Student: The target is a bacterial DUF4143 domain-containing protein, with this sequence: MAGPGLEGLVAQHLRAWIAYGNNACRLHYWRTKSGQEVDFVVYGPDTFVALEVKNGTVLCNRDVAALRAFREEYPEAQVCLLYRGAEPLRISDVLCLPCEPFLRRLHPARPLWAACEP

The starting minibinder is: SPPLPPGLIPLTKDAAPVVKAAYGEEGEKAFYAVWDWLEDTLRRRGSDESLDDLIARAKAIAREVSGGKVSDSFLRFVNSLVINFYEEVKAEQ

A model of the two together, with the target as the first chain:
């Protein structure tokens, strides 16, 4: 059962990055008619980043399917899955990162995607 | 202002037209009911309920107002909506 606590922590940090960065971004939800959905999309003048949150340590292809769909629709966007595992992974060319280290790398003076570069 | 990329729904009150386009009249009605309840419960009165409980209550309101006609997709959107609203109110305090 995925608890909203991890999603809440992610939302809290993303909102702080937006506010302290004064970057005119907002949080969005994304969906398609076929049922693909992404929990958080940060969208603004210089930012287009889709973030999924998985409250688990084990990932499979199904876990990245929505982000793959998002990138196919928006090739210019960055996508990342945040999870509870210890290691960066790529699954079907989708970057999957340990959530807490990603959040610690967020810096208001740096692009959001820079947090994906350890 | 330029239109949002297709599929994006902002997690703000001004999402209502996008919600109507995505989920129809029942979705729009449920969206306003949930939004107004969040404003009253979290911002005006304050609440010590857990985020899990707030999400469950928001979904119940959406189902009630729509006569059960909102989709599972809309209810998943409500998850993100409540989470964002909750964190927004916390940041204001």
């Amino acid at each position: 059962m995925a608890g909203p606590g991890l999603e809440g922590l992610v939302a809290q940090h993303l909102r702080a990055w937006i506010a302290y960065g004064n970057n005119a971004c907002r949080l969005h939800y994304w969906r398609t008619k076929s049922g693909q959905e992404v929990d958080f999309v940060v969208y603004g003048p210089d930012t287009f980043v889709a973030l999924e949150v998985k409250n688990g340590t084990v990932l499979c292809n199904r876990d990245v399917a929505a982000l793959r769909a998002f990138r196919e629709e928006y090739p210019e966007a960055q996508v990342c899955l945040l999870y509870r595992g210890a290691e960066p992974l790529r699954i079907s060319d989708v970057l999957c990162l340990p959530c807490e280290p990603f959040l610690r790398r967020l810096h208001p003076a740096r692009p959001l995607w820079a947090a994906c570069e350890p | 202002s330029p239109p949002l990329p297709p599929g994006l729904i902002p997690l703000t009150k001004d999402a209502a037209p996008v919600v109507k386009a995505a989920y129809g009249e029942e979705g729009e009605k449920a969206f306003y009911a949930v939004w107004d309840w969040l404003e009253d419960t979290l911002r005006r009165r304050g609440s010590d309920e857990s985020l899990d409980d707030l999400i469950a209550r928001a979904k119940a309101i959406a189902r009630e107002v729509s006569g059960g006609k909102v989709s599972d997709s809309f209810l998943r959107f409500v998850n993100s909506l409540v989470i964002n609203f909750y964190e927004e109110v916390k940041a204001e305090q």

Every structure and effect here is predicted, and none comes from a binding measurement.

Judge the binder mutant I83E: does predicted binding to the target drop?

Tutor: Yes, it drops sharply. I83, in the binder's fourth helix, rests against the target's P4 and E7. With glutamate there, the complex cannot be placed with confidence. A negative charge beside E7, in place of a hydrophobic contact, is a plausible cause. The starting design remains the baseline.

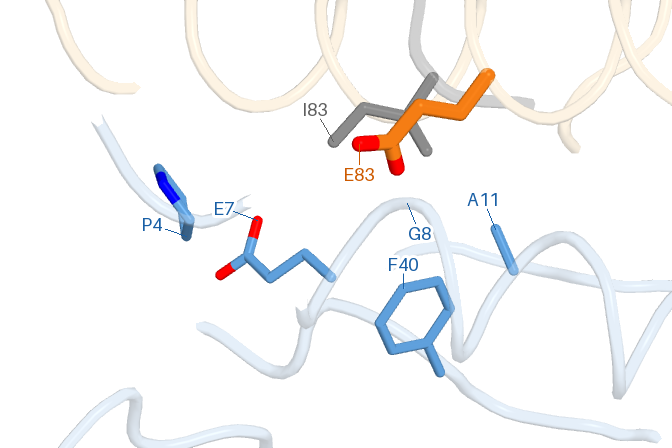
I83E near target P4, E7 and G8, with the old side chain gray, the new one orange and target residues blue. These views use one predicted model apiece and draw its polar contacts as dashes; only those that persist from model to model count as bonds in the text.

Student: Does I83L lose or gain predicted affinity relative to the baseline?

Tutor: It gains. Leucine keeps the contact with target E7 and trades P4 for G8, on a target helix. Glycine has no side chain, so it leaves a surface that leucine's shape may cover better. Elsewhere, binder R76 gains a salt bridge to target D39, while several contacts with target R31 disappear. This mutant becomes the baseline.

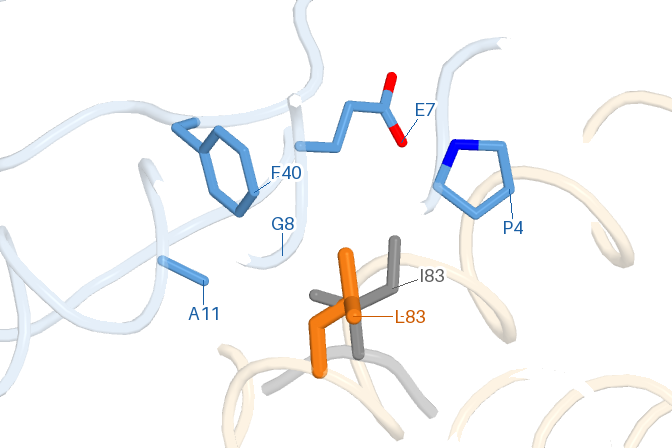
I83L beside target P4, E7 and G8.

Student: Is N79K expected to bind the target worse?

Tutor: No, about equally. N79, also in the fourth helix, hydrogen-bonds to target E7. Lysine lies against that glutamate and forms a salt bridge instead, so one suitable polar partner seems to replace another. The baseline keeps N79.

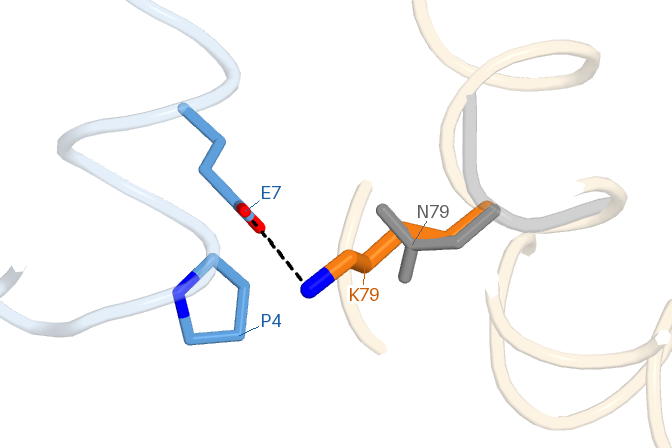
N79K with target P4 and E7.

Student: Does P10V still hold onto the target as well in the predictions?

Tutor: No, it holds on less well. P10 sits in the binder strand that pairs with a target strand, and it touches target H28. Valine touches both H28 and R26, so lost contact is not the explanation. Proline's compact ring may set a useful backbone shape. It stays.

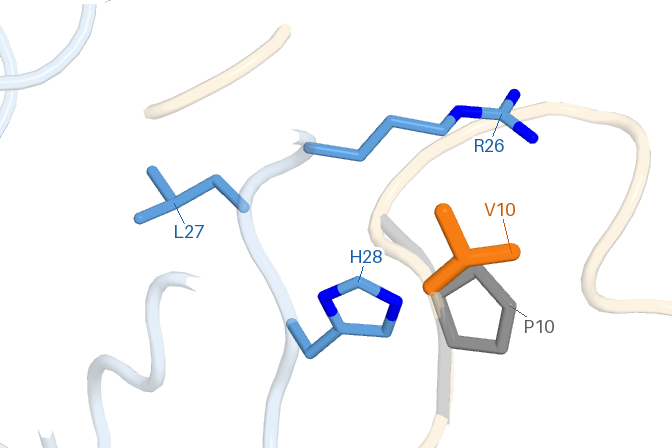
P10V against target R26, L27 and H28.

Student: Judge I9M: does computed binding drop?

Tutor: Yes, steeply. In that same binder strand, I9 hydrogen-bonds backbone to backbone with target Y29 and also packs against it. Methionine does both too, so the local contacts don't explain the result, though the distant salt bridge from binder E88 to target R15 is lost. Perhaps beta-branched isoleucine steadies the strand better, and the baseline retains it.

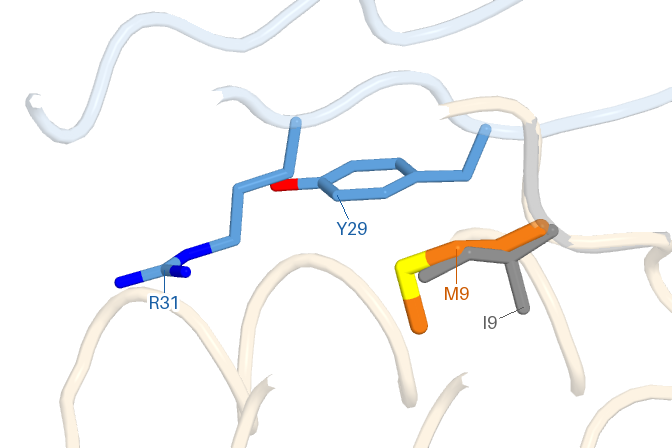
I9M near target Y29 and R31.

Student: Tell me whether N79E loses or gains modelled affinity.

Tutor: It loses a great deal. The hydrogen bond to target E7 goes, and glutamate finds no lasting contact. Binder R76 also loses its hold on target Y29 and D39. Since asparagine and lysine both work here, repulsion from E7 is the likely problem. The baseline is unchanged.

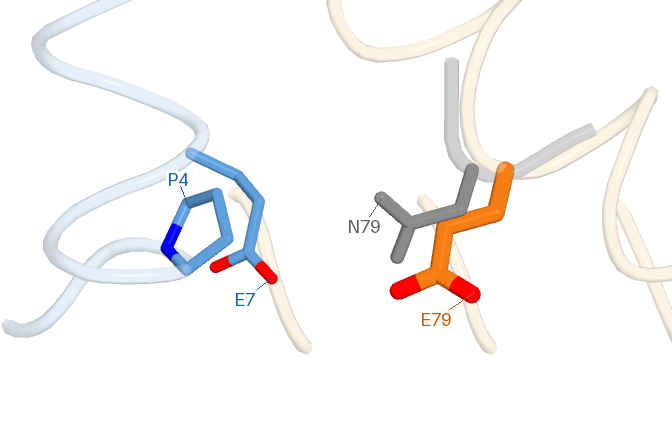
N79E with target P4 and E7.

Student: Is R76L predicted to bind worse?

Tutor: Yes, far worse. From the fourth helix, R76 lies against target Y29 and E37 and forms salt bridges with E37, D39 and E52. Leucine only grazes Y29 and E37. This acidic cluster apparently needs arginine's reach and positive charge, so R76 is kept.

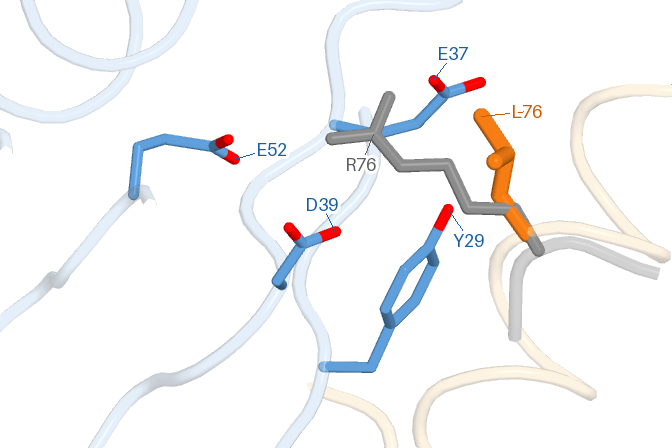
R76L among target Y29, E37, D39 and E52.

Student: Does L83N keep the baseline's predicted grip?

Tutor: No, it holds on much less well. Leucine covers target E7 and G8, whereas asparagine hydrogen-bonds to the G8 backbone and touches A11. That bond presumably cannot repay the loss of hydrophobic packing and the cost of taking an amide out of water. Like glutamate, it suggests this site wants a nonpolar residue. Leucine stays.

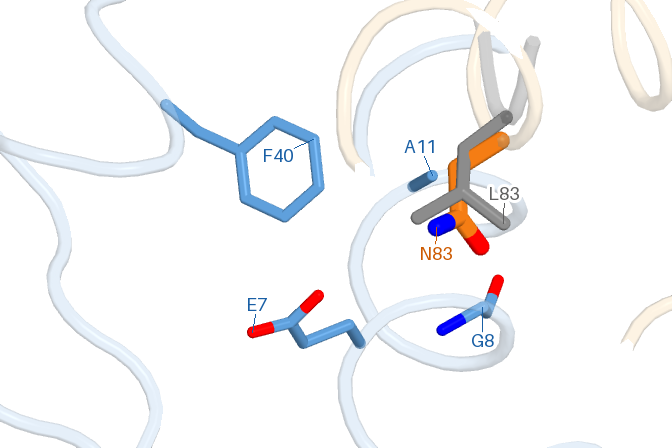
L83N beside target E7, G8 and A11.

Student: Judge L11E: does predicted binding fall?

Tutor: Yes, drastically. Binder L11, in the loop just after the strand, shares a backbone hydrogen bond with target L27 and nestles against L27 and H28. The mutant has no reliable docked arrangement. Burying a charge against that surface would probably be costly, and the baseline keeps its leucine.

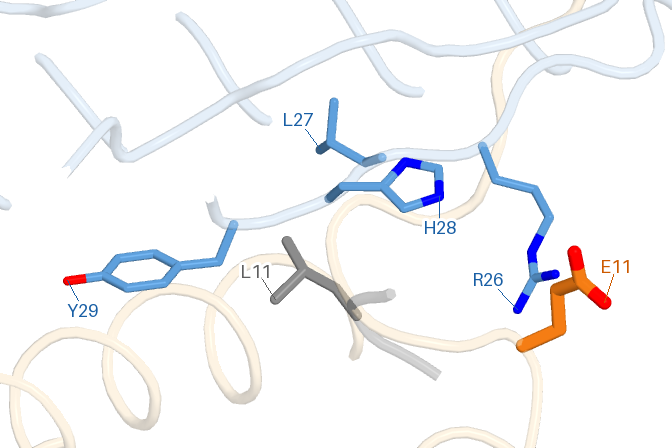
L11E laid onto the earlier design's pose, near target L27, H28 and Y29.

Student: Does A22L lose or gain computed affinity?

Tutor: It loses heavily. A22, in the binder's first helix, just brushes target R31, while leucine packs against it. That added contact doesn't account for the loss. The larger side chain may crowd its surroundings or restrict R31, so alanine remains.

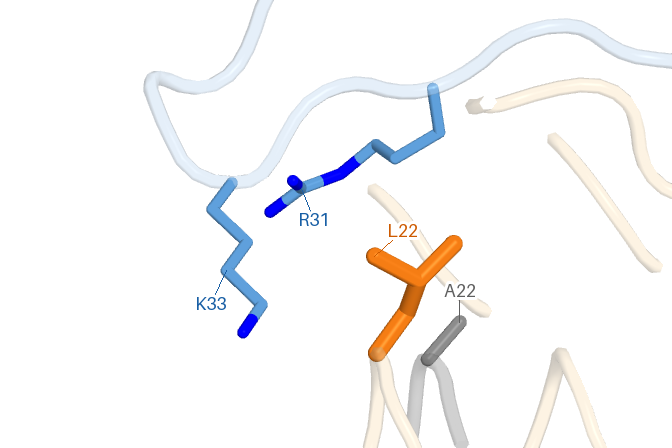
A22L near target R31 and K33.

Student: Is Y23A going to bind worse in the model?

Tutor: Yes, much worse. Y23, next along the first helix, lies against target R31, and alanine is too short to maintain any contact. Binder L83 also comes away from target G8. An aromatic ring offers arginine a broad surface, which is probably what is missed. Y23 is retained.

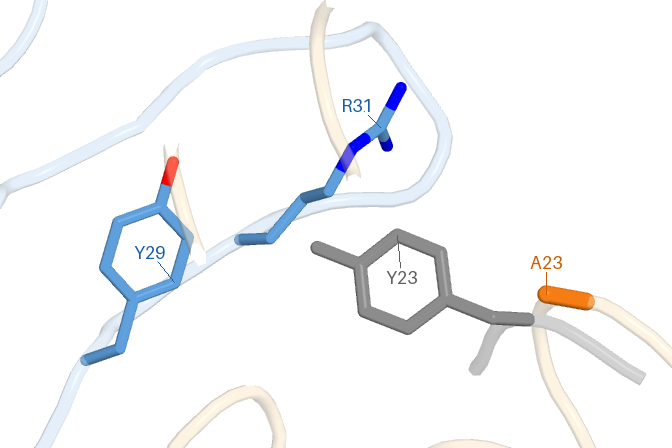
Y23A with target Y29 and R31.

Student: Is P10L expected to hold on as well as the baseline?

Tutor: No, far less well. Like valine, leucine adds target R26 to proline's contact with H28. But binder T12 loses its hydrogen bond to R26, and binder S73 its bond to target R31. Extra bulk may be shifting the strand and its neighbours. Proline stays.

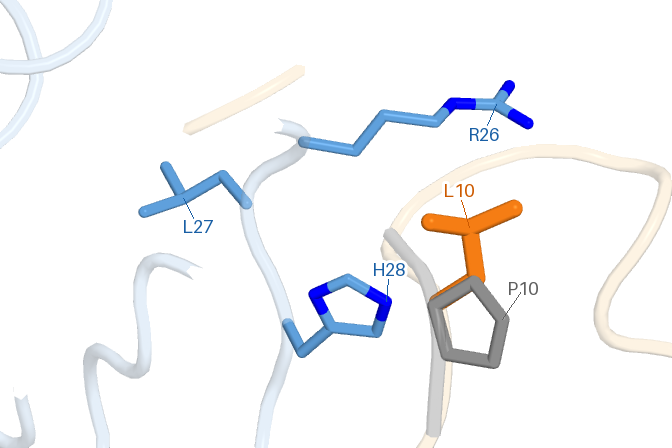
P10L against target R26, L27 and H28.

Student: Judge F77I: does modelled binding drop?

Tutor: Yes, by a lot. F77, in the fourth helix, packs against target Y29. Isoleucine still touches it, but contacts slip elsewhere, including binder P6 with target Y74 and binder P10 with target H28. The flat ring may fit Y29 better and help position the binder, so the baseline keeps F77.

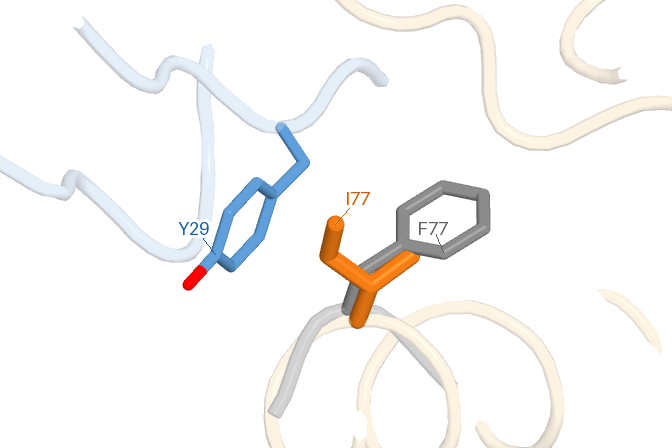
F77I beside target Y29.

Student: Tell me whether Y23D loses or gains predicted affinity.

Tutor: It loses, though less than Y23A. Aspartate replaces tyrosine's packing on target R31 with a salt bridge, while binder R76 loses its links to target Y29, D39 and E52. Pairing charges with R31 may recover part of what the ring provides, but not all. The baseline stands.

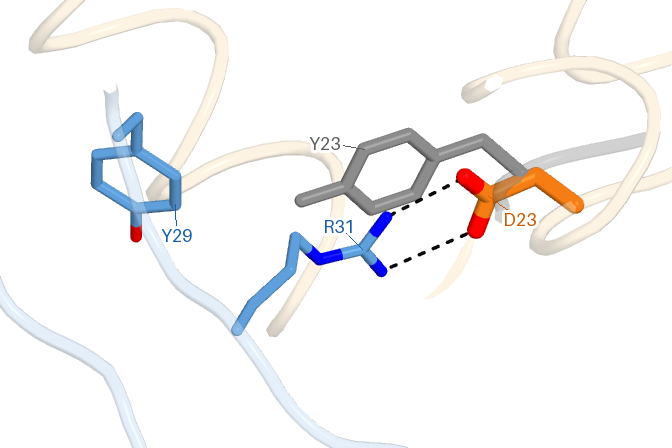
Y23D with target Y29 and R31.

Student: Is D14E predicted to bind worse?

Tutor: Yes, worse. D14, in the first helix, forms a salt bridge with target R26, and so does glutamate. The visible losses are remote, where binder R76 lets go of target Y29 and D39 and no longer packs against E37. The longer side chain might nudge the binder, but the contacts leave the cause unclear. D14 stays.

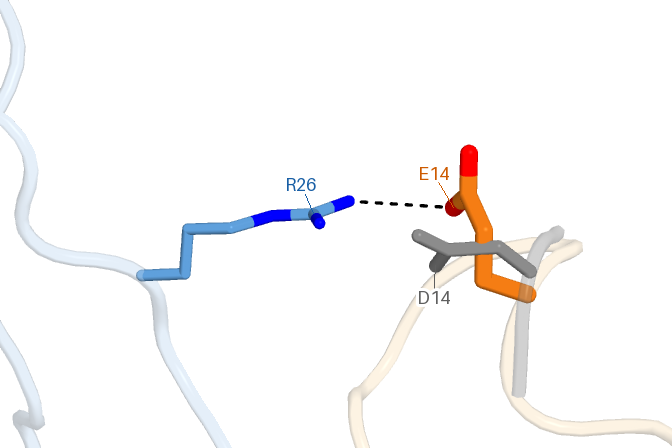
D14E beside target R26.

Student: Does L11Q hold on as well, according to the predictions?

Tutor: No, far less well. Where leucine fits against target L27 and H28, glutamine leaves the binder without a dependable placement. As glutamine is neutral, charge alone cannot explain the trouble at this position. Both polar mutations point to a need for hydrophobic packing, and L11 remains.

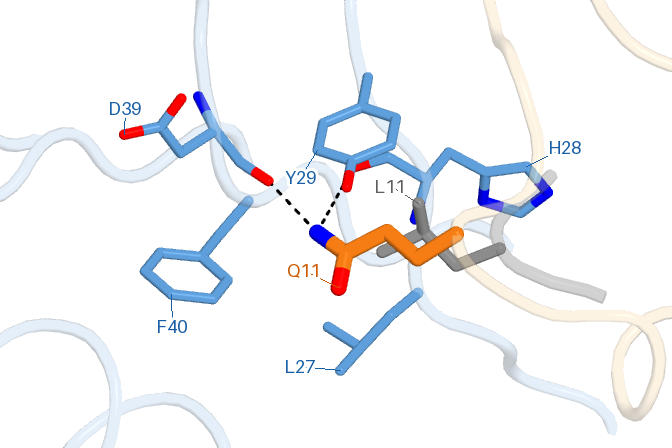
L11Q near target L27, H28, Y29 and F40.

Student: Judge I9P: does computed binding decline?

Tutor: Yes, severely, and no convincing complex emerges. Isoleucine pairs its backbone with target Y29 and packs against that residue. Proline lacks the backbone NH and fits poorly within a paired strand, so it probably breaks the pairing. Methionine's result suggests that the side chain matters as well. I9 is kept.

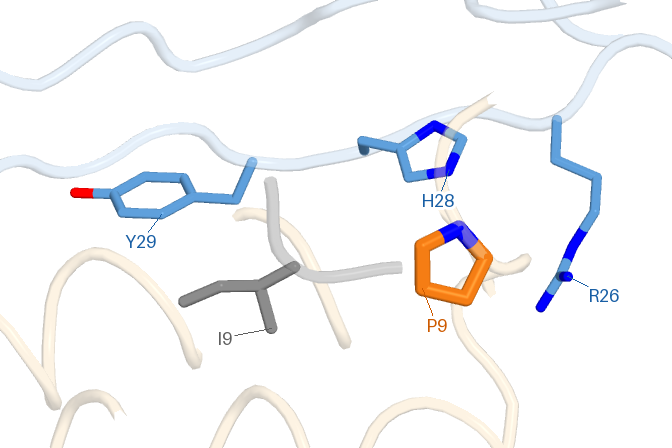
I9P laid onto the earlier design's pose, near target H28 and Y29.

Student: Does P10Y lose or gain expected affinity?

Tutor: It loses a great deal. Proline's neat contact with target H28 gives way to a complex too uncertain to interpret. Valine, leucine and tyrosine all fall short of proline, which suggests limited room, a need for its rigid backbone, or both. The baseline does not change.

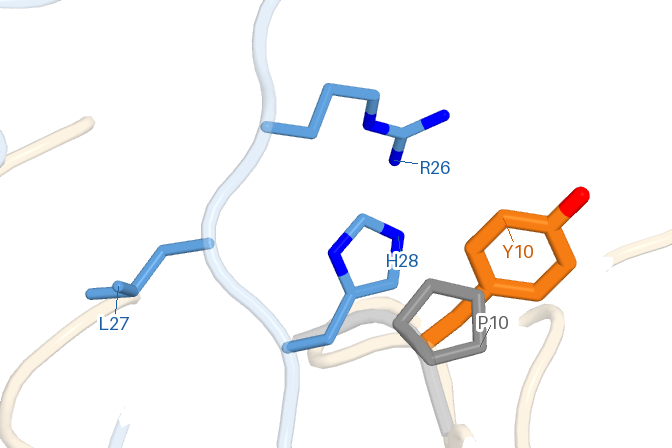
P10Y near target R26, L27 and H28.

Student: Is E87F going to bind worse in the predictions?

Tutor: No, better. E87, in the fourth helix, touches target A11, Q12 and R15. Phenylalanine keeps these contacts and extends to G8. Its ring likely covers the small glycine and alanine residues well, continuing the hydrophobic patch that binder L83 begins. This mutant becomes the baseline.

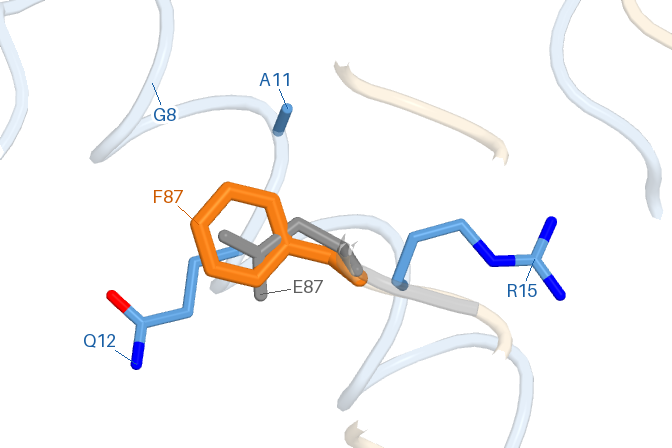
E87F against target G8, A11, Q12 and R15.

Student: Which design comes out best overall?

Tutor: The one carrying I83L and E87F. It is predicted to bind far better than the start, with a confidently modelled interface. Its sequence is: SPPLPPGLIPLTKDAAPVVKAAYGEEGEKAFYAVWDWLEDTLRRRGSDESLDDLIARAKAIAREVSGGKVSDSFLRFVNSLVLNFYFEVKAEQ

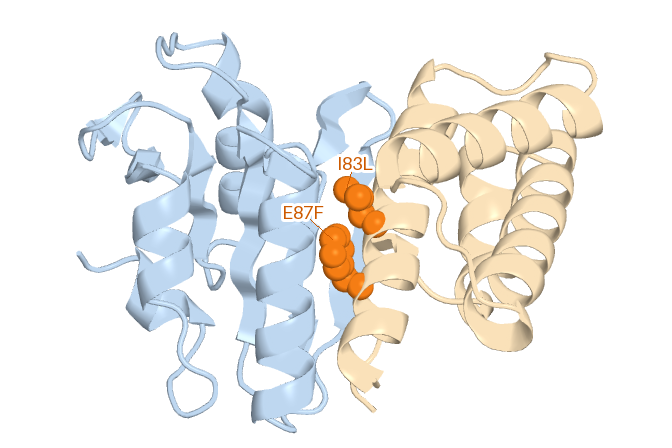
The whole final complex, with the target pale blue, the binder pale orange and the side chains changed by I83L and E87F as orange spheres.

Student: What does this target want from a binder?

Tutor: The predictions favor a strand paired with the target's L27 to R31 stretch, through the backbones of binder G7, I9 and L11. They prefer isoleucine at 9, compact proline at 10 and hydrophobic leucine at 11. Binder P5, P6 and L8 also contact the target's aromatic residues nearby, though no mutation tests them.

On the target helix around G8 and A11, they favor nonpolar cover from leucine at binder position 83 and phenylalanine at 87. Aromatic rings also do best at binder 77, against target Y29, and at 23, against target R31, with a small alanine at 22.

Charged target residues call for matched partners: arginine at binder 76 for E37, D39 and E52, aspartate at 14 for R26, and asparagine or lysine at 79 for E7.

The predictions argue against acids near target E7, polar side chains at binder 11 or 83, proline at 9, and extra bulk at 10 or 22. An added contact alone is no reason to keep a mutation, since several mutants gain one and are still predicted to bind worse.